The target is a nitroreductase domain-containing protein, and the binder is an antibody Fv with a heavy chain (HC) and a light chain (LC).

Target sequence: MDFITLAKSRYSVRNYSERQIEKDKLDKILEAAHIAPSARNKQSARIYVVQSTEGIEKLRSLTRCAYNAPTILMIGYEESEQYRNEMEEGILSGQQDASIVATHMMLEAAELGLGSVWVDGFPNTETAEAFHLPKSVKLVCLMPVGYAADDAKPAPMHEKYRPIEEMVKIL

Starting design: VH: EVQLVESGAEVKKPGSSVKVSCKASGYTYTNYIMHWVRQAPGQGLEWMGGIIPDIEETYYAQKFQGRVTITADESTSTAYMELSSLRSEDTAVYYCAREEWIGSRKEVVWGQGTTVTVSS VL: QSALTQPASVSGSLGQSVTISCTGTSSNGGKLRNVSWYQQHPGKAPNLMIYEKKLASGVSNRFSGSKSGNTASLTISGLQAEDEADYYCSSQYSPNKYVFGGGTKLTVL

This is the structural model for those sequences.
Amino acid sequence: MDFITLAKSRYSVRNYSERQIEKDKLDKILEAAHIAPSARNKQSARIYVVQSTEGIEKLRSLTRCAYNAPTILMIGYEESEQYRNEMEEGILSGQQDASIVATHMMLEAAELGLGSVWVDGFPNTETAEAFHLPKSVKLVCLMPVGYAADDAKPAPMHEKYRPIEEMVKIL
Amino acid sequence: EVQLVESGAEVKKPGSSVKVSCKASGYTYTNYIMHWVRQAPGQGLEWMGGIIPDIEETYYAQKFQGRVTITADESTSTAYMELSSLRSEDTAVYYCAREEWIGSRKEVVWGQGTTVTVSS
Amino acid sequence: QSALTQPASVSGSLGQSVTISCTGTSSNGGKLRNVSWYQQHPGKAPNLMIYEKKLASGVSNRFSGSKSGNTASLTISGLQAEDEADYYCSSQYSPNKYVFGGGTKLTVL
Repeated sequence: MDFITLAKSRYSVRNYSERQIEKDKLDKILEAAHIAPSARNKQSARIYVVQSTEGIEKLRSLTRCAYNAPTILMIGYEESEQYRNEMEEGILSGQQDASIVATHMMLEAAELGLGSVWVDGFPNTETAEAFHLPKSVKLVCLMPVGYAADDAKPAPMHEKYRPIEEMVKIL
Repeated sequence: EVQLVESGAEVKKPGSSVKVSCKASGYTYTNYIMHWVRQAPGQGLEWMGGIIPDIEETYYAQKFQGRVTITADESTSTAYMELSSLRSEDTAVYYCAREEWIGSRKEVVWGQGTTVTVSS
Repeated sequence: QSALTQPASVSGSLGQSVTISCTGTSSNGGKLRNVSWYQQHPGKAPNLMIYEKKLASGVSNRFSGSKSGNTASLTISGLQAEDEADYYCSSQYSPNKYVFGGGTKLTVL
């Protein structure tokens, strides 16, 4: 399958079966994260894999967007290890590093026949505190991952795109 | 301080349709679920379905699949529930309920309810 | 055939504690997820009291929620006359799909 076909077939899955993902598939998703690029190779991204009943229930109590996935990835960055752009004050790589890693994991999950969804709608700091993460770790997104339920389908907004000329200009 | 105001009571004949509106006022979040819940006289609450306007997704209870249509118009802050092929068993109070999350806290605001009477 | 089973009625005296149960059934997978409790006085719309263990805004800490296995419980301590109402649990049996229990009438003696 070519990459564009894979990227087009992926959609935000918000209803999952109870089947847990296999360890070898999880390992491949984590490998995709491990080999992802980062600013100056700082590798500031941090990944937390939540599969325990207690951890999943905790996430469900913090946001409506944990859905019924059997695995939820929490992706963030270590603030002290991010790249600081010396050419312009205030430009920091942490969110970029975490987002690159999360995108790699999302696409690898799709290649493995898994569904996922990128969740922004959660209380980032409260969630990090609930899992006792270091204060220097800033969460960027949650990513529920699992097998799509039989009745799962793309949301109506999935194929609604802004015209490409609004995003791209040749200079 | 969100308030929900529903449209007025309706009397309908069997086989017709009813469309109930639910207008939100006050400060609102765009990321919310609008639920529709009915209660027949002397009976419990029954979830009919809901809409998440942000992603344009609707969800229906199996019992109402094919008879209920839930929509939202964000420009007027109004949600709608239309129930078709009415029967006497559809006589009930129809509530809209708006679910929002403020941090990790769930909040649900209810409309006053719309009485729909289906006379046989 | 509600997917959630509640007792039809519960009673308690002023100042006592009472517990209302909500049990999932096997017909809908039987799992309780994201449990909420609603109070409804006669002729009024329901009000959210608690989501899981978190009280809704303005709700007294006399109300508490717990879950063990496939049963959720609402406990009301220090019963007051205004607690006399119908109480409903709800569960998310799948994402963004909900079901209510049959309701419990609480009588304050």

The site combines helical residues, including R60, S61, L62 and E126, with loops bearing R14, N15, T63, R64, Y67, N68 and the stretch from K153 to K160. Binder residues are labelled HC or LC, and unlabelled residues belong to the target. Numbering runs sequentially along each chain and follows no antibody scheme. All structures and binding effects are computed estimates that await experimental confirmation. Each step mutates the current lead, initially the starting design.

## Step 1: HC 54, LC 34 and LC 51

D to K at HC position 54, N to R at LC position 34 and Y to K at LC position 51 give what is predicted to be a far poorer binder than the current lead. The framework residue LC Y51 hydrogen-bonds to the R60 backbone and rests against S61, while HC D54 and LC N34 only graze M157 and R60, respectively. The variant cannot be placed reliably, but losing the tyrosine while adding positive charge near R60 is plausibly costly.

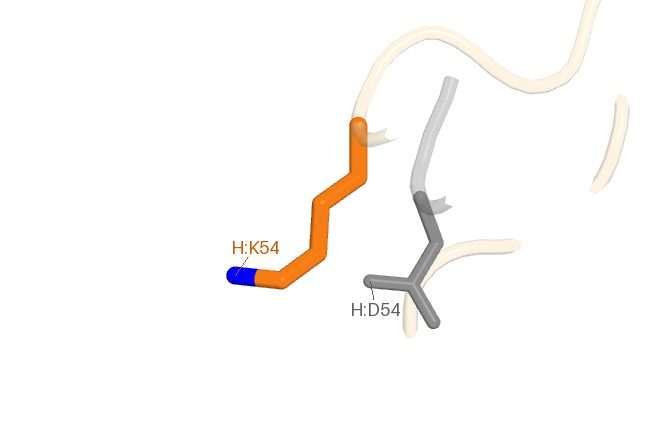
D to K at HC position 54, overlaid on the earlier pose, with the old side chain gray and the new one orange; target residues, blue in other close-ups, are too distant to appear. Each close-up shows one of several predicted models, with close polar atoms joined by dashes; the description keeps to bonds found in a majority of the models.

## Step 2: HC 104, LC 33 and LC 96

With S to M at HC position 104, R to D at LC position 33 and N to E at LC position 96, predicted binding is greatly diminished. HC S104 lies against L62 and hydrogen-bonds to E126, a bond methionine cannot donate. An acid at LC 33 might relieve repulsion from R60, but no dependable model of the variant emerges to show this.

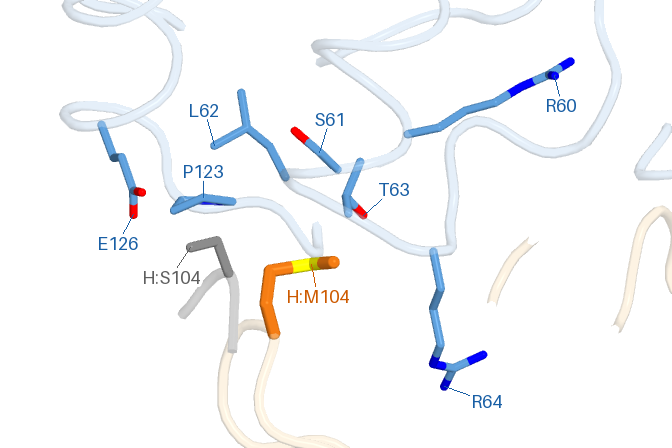
S to M at HC position 104, with target residues including L62, P123 and E126.

## Step 3: HC 57 and HC 104

The variant with E to F at HC position 57 and S to R at HC position 104 is expected to bind much more weakly than the current lead. HC E57 originally touches A155. Although arginine could in principle pair with E126, it may be too long for the serine's place beside L62. The variant's pose is uncertain, and neither mutation can be blamed alone.

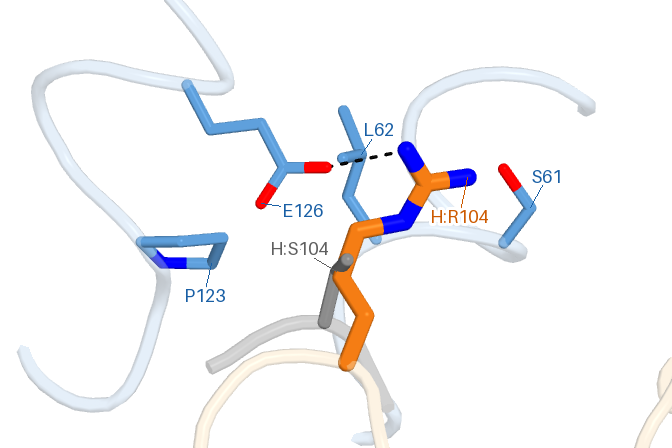
S to R at HC position 104, with target S61, L62, P123 and E126.

## Step 4: HC 56 and HC 101

On mutating E to M at HC position 56 and W to M at HC position 101, modelled binding suffers badly. HC E56 forms a salt bridge with K160 and leans on P156 and M157, while HC W101 covers L62, T63 and R64. Methionine offers neither the charge nor the broad ring, which may explain why no convincing complex is found.

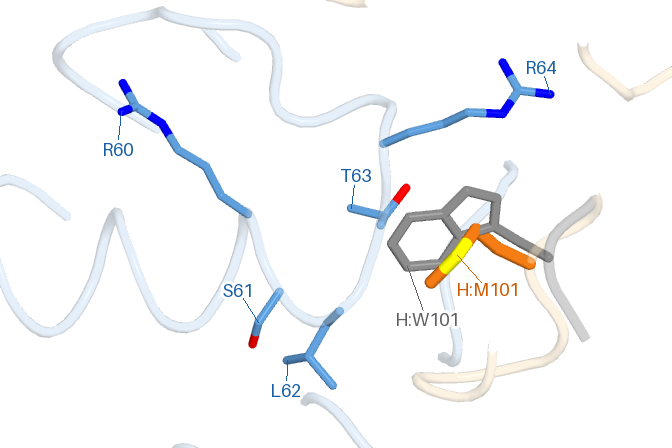
W to M at HC position 101, beside target residues R60 through R64.

## Step 5: LC 31 and LC 33

For K to N at LC position 31 and R to Q at LC position 33, computed affinity is similar to that of the current lead, which is retained. LC 31 makes no lasting contact in either form. LC Q33 replaces a like-charge approach to R60 with a hydrogen bond, a seemingly favorable exchange that brings the pair no evident gain.

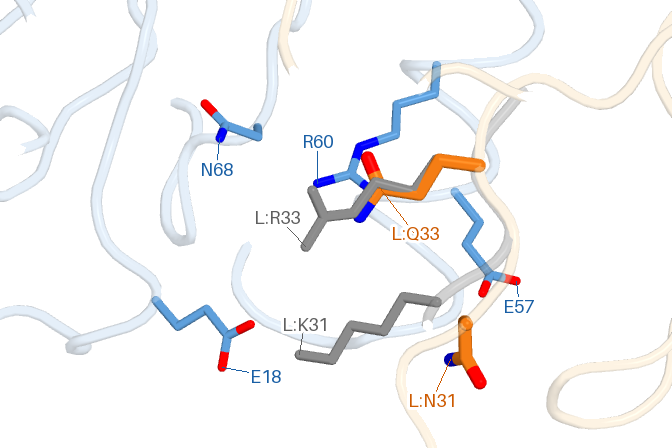
R to Q at LC position 33 and K to N at LC position 31, with target E18, E57, R60 and N68.

## Step 6: HC 55 and LC 96

I to D at HC position 55, together with N to Y at LC position 96, is predicted to reduce affinity sharply. HC I55 sits against R14, and LC N96 brushes R64 and Y67. Aspartate may be a poor substitute for nonpolar contact, even beside an arginine, or tyrosine may crowd its neighbors. Without a trustworthy pose, both remain conjectures.

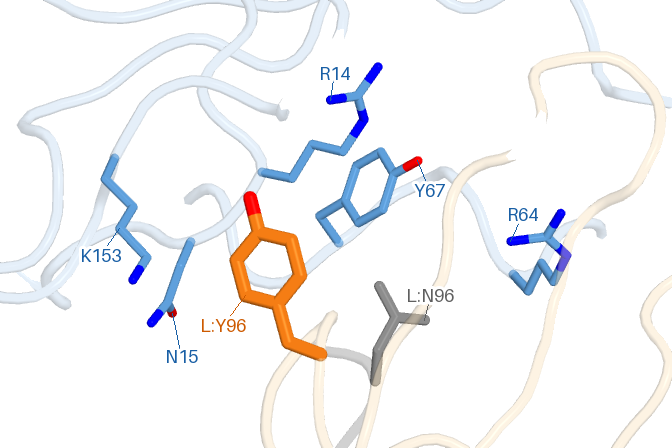
N to Y at LC position 96, with target R14, N15, R64, Y67 and K153.

## Step 7: HC 31 and LC 92

N to D at HC position 31 and Q to E at LC position 92 yield a better predicted binder, which becomes the current lead. The hydrogen bond from HC N31 to R64 becomes a salt bridge, as aspartate adds charge with little change in shape. This is the likelier source of the gain, since LC 92 has no stable contact before or after, although the mutations are not tested separately.

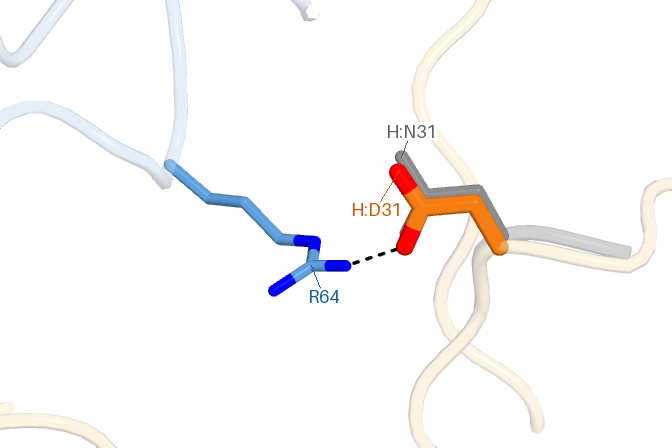
N to D at HC position 31, with target R64.

## Step 8: HC 53, LC 33 and LC 95

With P to T at HC position 53, R to K at LC position 33 and P to A at LC position 95, computed binding is diminished. In the current lead, LC P95 nestles against R14, N15, Y67 and N68, whereas alanine keeps only N15 and N68. LC K33 still sets a positive charge near R60, and HC 53 remains out of steady contact. Elsewhere, LC K67 gains a salt bridge with target E57, and HC E57 loses A155. Reduced packing may be responsible, as may looser loops once the prolines are gone.

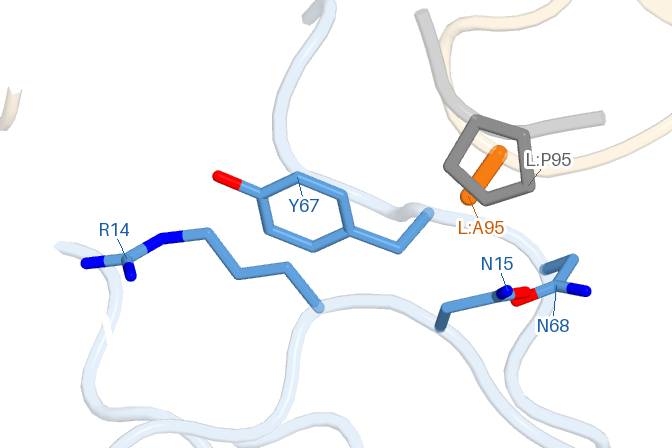
P to A at LC position 95, with target R14, N15, Y67 and N68.

## Step 9: HC 55, HC 103 and HC 104

The HC variant with I to Q at position 55, G to L at position 103 and S to F at position 104 is expected to bind far more weakly. HC G103 skims L62 and P123, so large side chains here and at HC 104 may not fit. Phenylalanine also lacks the hydroxyl that bonds to E126, and glutamine may lie less well against R14. The new contacts cannot be established.

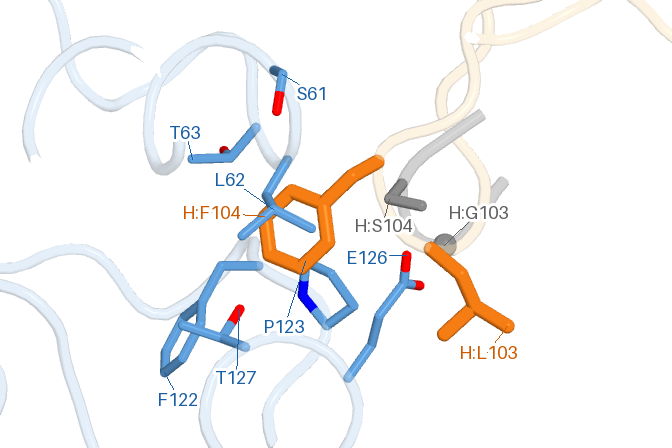
S to F at HC position 104 and G to L at HC position 103, overlaid on the earlier pose near target L62, P123 and E126.

## Step 10: HC 99 and LC 51

On mutating E to Q at HC position 99 and Y to N at LC position 51, predicted binding suffers severely. HC E99 only just reaches R64, but its charge may still matter. Asparagine is probably too short to reproduce the contacts of LC Y51 with R60 and S61, though no reliable structure is available to check.

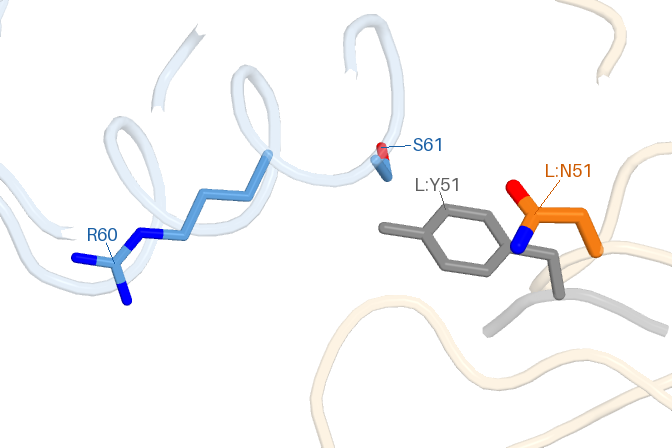
Y to N at LC position 51, with target R60 and S61.

## Step 11: HC 33 and LC 95

For I to V at HC position 33 and P to L at LC position 95, modelled affinity is much lower. Valine shortens a side chain that supports R64, while leucine replaces the compact ring facing R14, N15, Y67 and N68. The variant's placement is unresolved, but the result suggests that nonpolar character alone is insufficient at one or both positions.

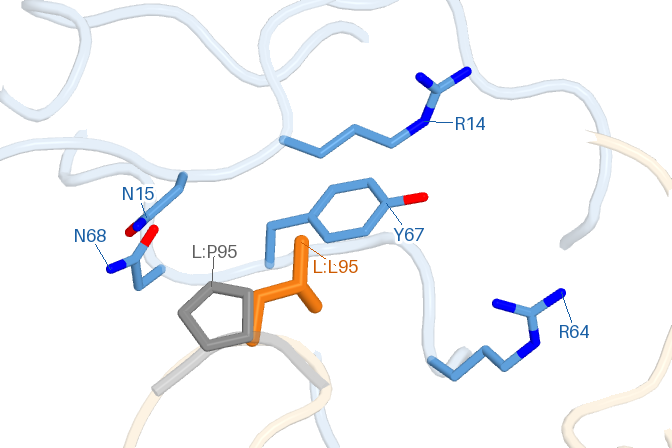
P to L at LC position 95, overlaid on the earlier pose with target R14, N15, R64, Y67 and N68.

## Step 12: HC 31, HC 101 and LC 51

Combining D to W at HC position 31, W to T at HC position 101 and Y to W at LC position 51 is predicted to reduce affinity greatly. These mutations remove an acid paired with R64, the ring spanning L62 to R64 and the hydroxyl near the R60 backbone. Any of these losses could account for the absence of a well-defined complex.

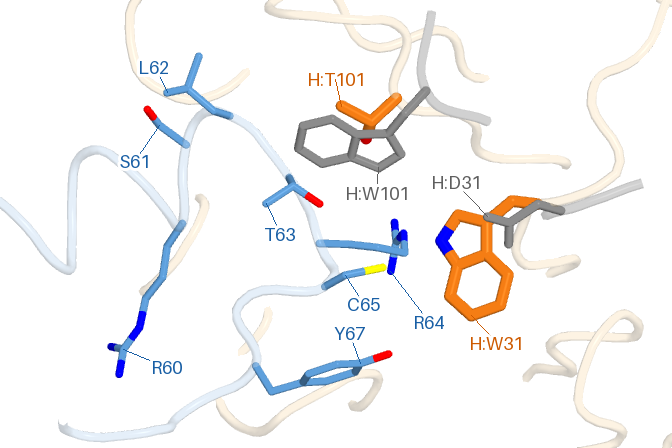
W to T at HC position 101 and D to W at HC position 31, with target R60 through C65 and Y67.

## Step 13: HC 56, HC 104 and LC 33

E to T at HC position 56, S to T at HC position 104 and R to Q at LC position 33 give a far poorer predicted binder. Step 5 tolerates the same LC mutation, so suspicion falls on the threonines, although their contacts are unknown. HC T56 cannot form a salt bridge with K160, and HC T104 keeps a hydroxyl but adds a methyl group that may crowd L62.

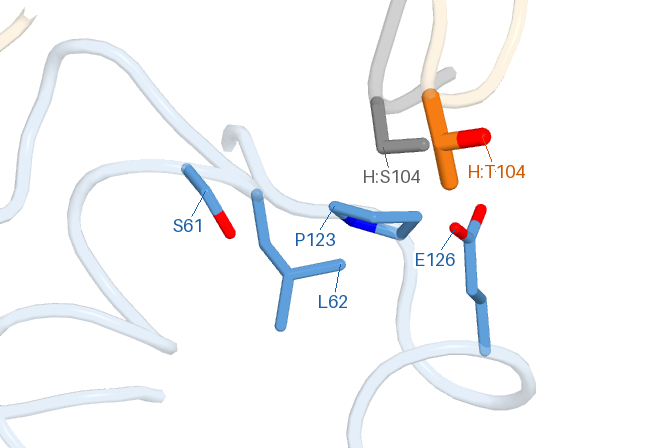
S to T at HC position 104, overlaid on the earlier pose with target S61, L62, P123 and E126.

## Step 14: HC 52 and LC 55

With I to D at HC position 52 and L to R at LC position 55, predicted binding is enhanced, and the variant becomes the current lead. HC I52 scarcely meets R64, whereas aspartate forms a salt bridge with it. LC 55 has no persistent contact either way. HC I55 also takes over the A155 contact from HC E57, and LC K54 loses its salt bridge with E126. The added pairing with R64, whose guanidinium group can engage several acids, plausibly outweighs that loss.

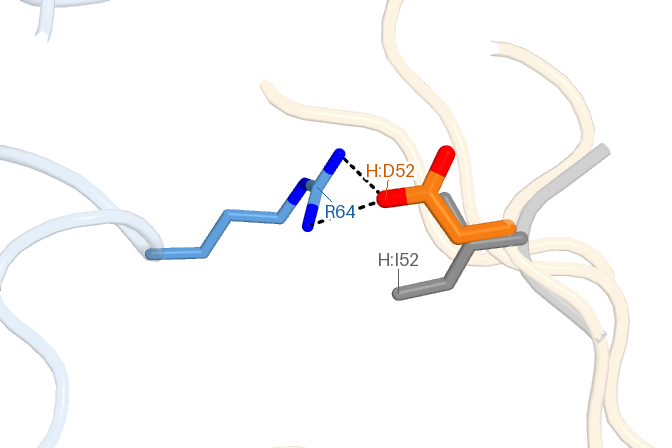
I to D at HC position 52, with target R64.

## Step 15: HC 29, HC 57 and HC 100

The HC variant with Y to S at position 29, E to M at position 57 and E to Q at position 100 is expected to bind more tightly, and is carried forward. Where HC E57 merely grazes A155 and P156, methionine settles against both and against K153, while HC I55 gives up A155. A flexible nonpolar side chain seems to suit this loop. HC 29 and HC 100 make no steady contacts before or after, but may contribute indirectly.

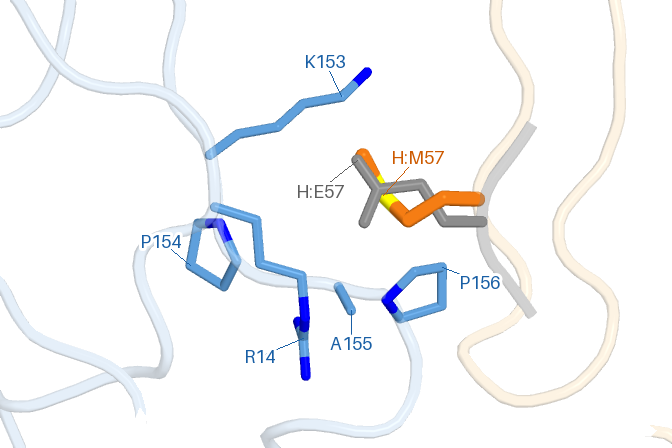
E to M at HC position 57, with target R14 and K153 through P156.

## The final design and the target's preferences

The best design combines the mutations of steps 7, 14 and 15, and is predicted to bind far better than the starting design, with a confidently modelled interface.

Final design: VH: EVQLVESGAEVKKPGSSVKVSCKASGYTSTDYIMHWVRQAPGQGLEWMGGIDPDIEMTYYAQKFQGRVTITADESTSTAYMELSSLRSEDTAVYYCAREQWIGSRKEVVWGQGTTVTVSS VL: QSALTQPASVSGSLGQSVTISCTGTSSNGGKLRNVSWYQQHPGKAPNLMIYEKKRASGVSNRFSGSKSGNTASLTISGLQAEDEADYYCSSEYSPNKYVFGGGTKLTVL

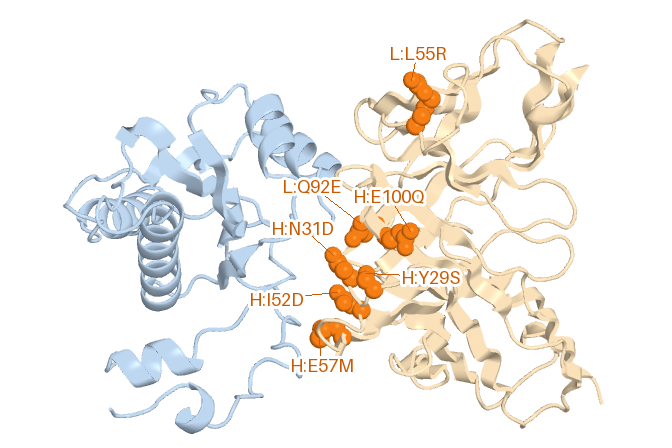
The final complex, with the target pale blue, the binder pale orange and side chains that differ from the start as orange spheres.

The predictions favor surrounding R64 with aspartates at HC 31 and HC 52, supported by HC I33 and the broad ring of HC W101. Along the K153 to K160 loop, they favor flexible, nonpolar HC M57 beside acidic HC E56, with HC I55 against R14 nearby. The interface also relies on a small hydroxyl side chain at HC 104 for E126, tyrosine at LC 51 for the R60 backbone, and proline at LC 95 against N15, Y67 and N68.

The predictions disfavor variants that enlarge HC S104, remove the charge of HC E56, or replace HC I55, HC W101, LC Y51 or LC P95. Removing the like charge at LC 33 shows no clear benefit, and placing an acid near a target arginine does not guarantee one. Because every step combines mutations, these preferences for individual positions remain inferences.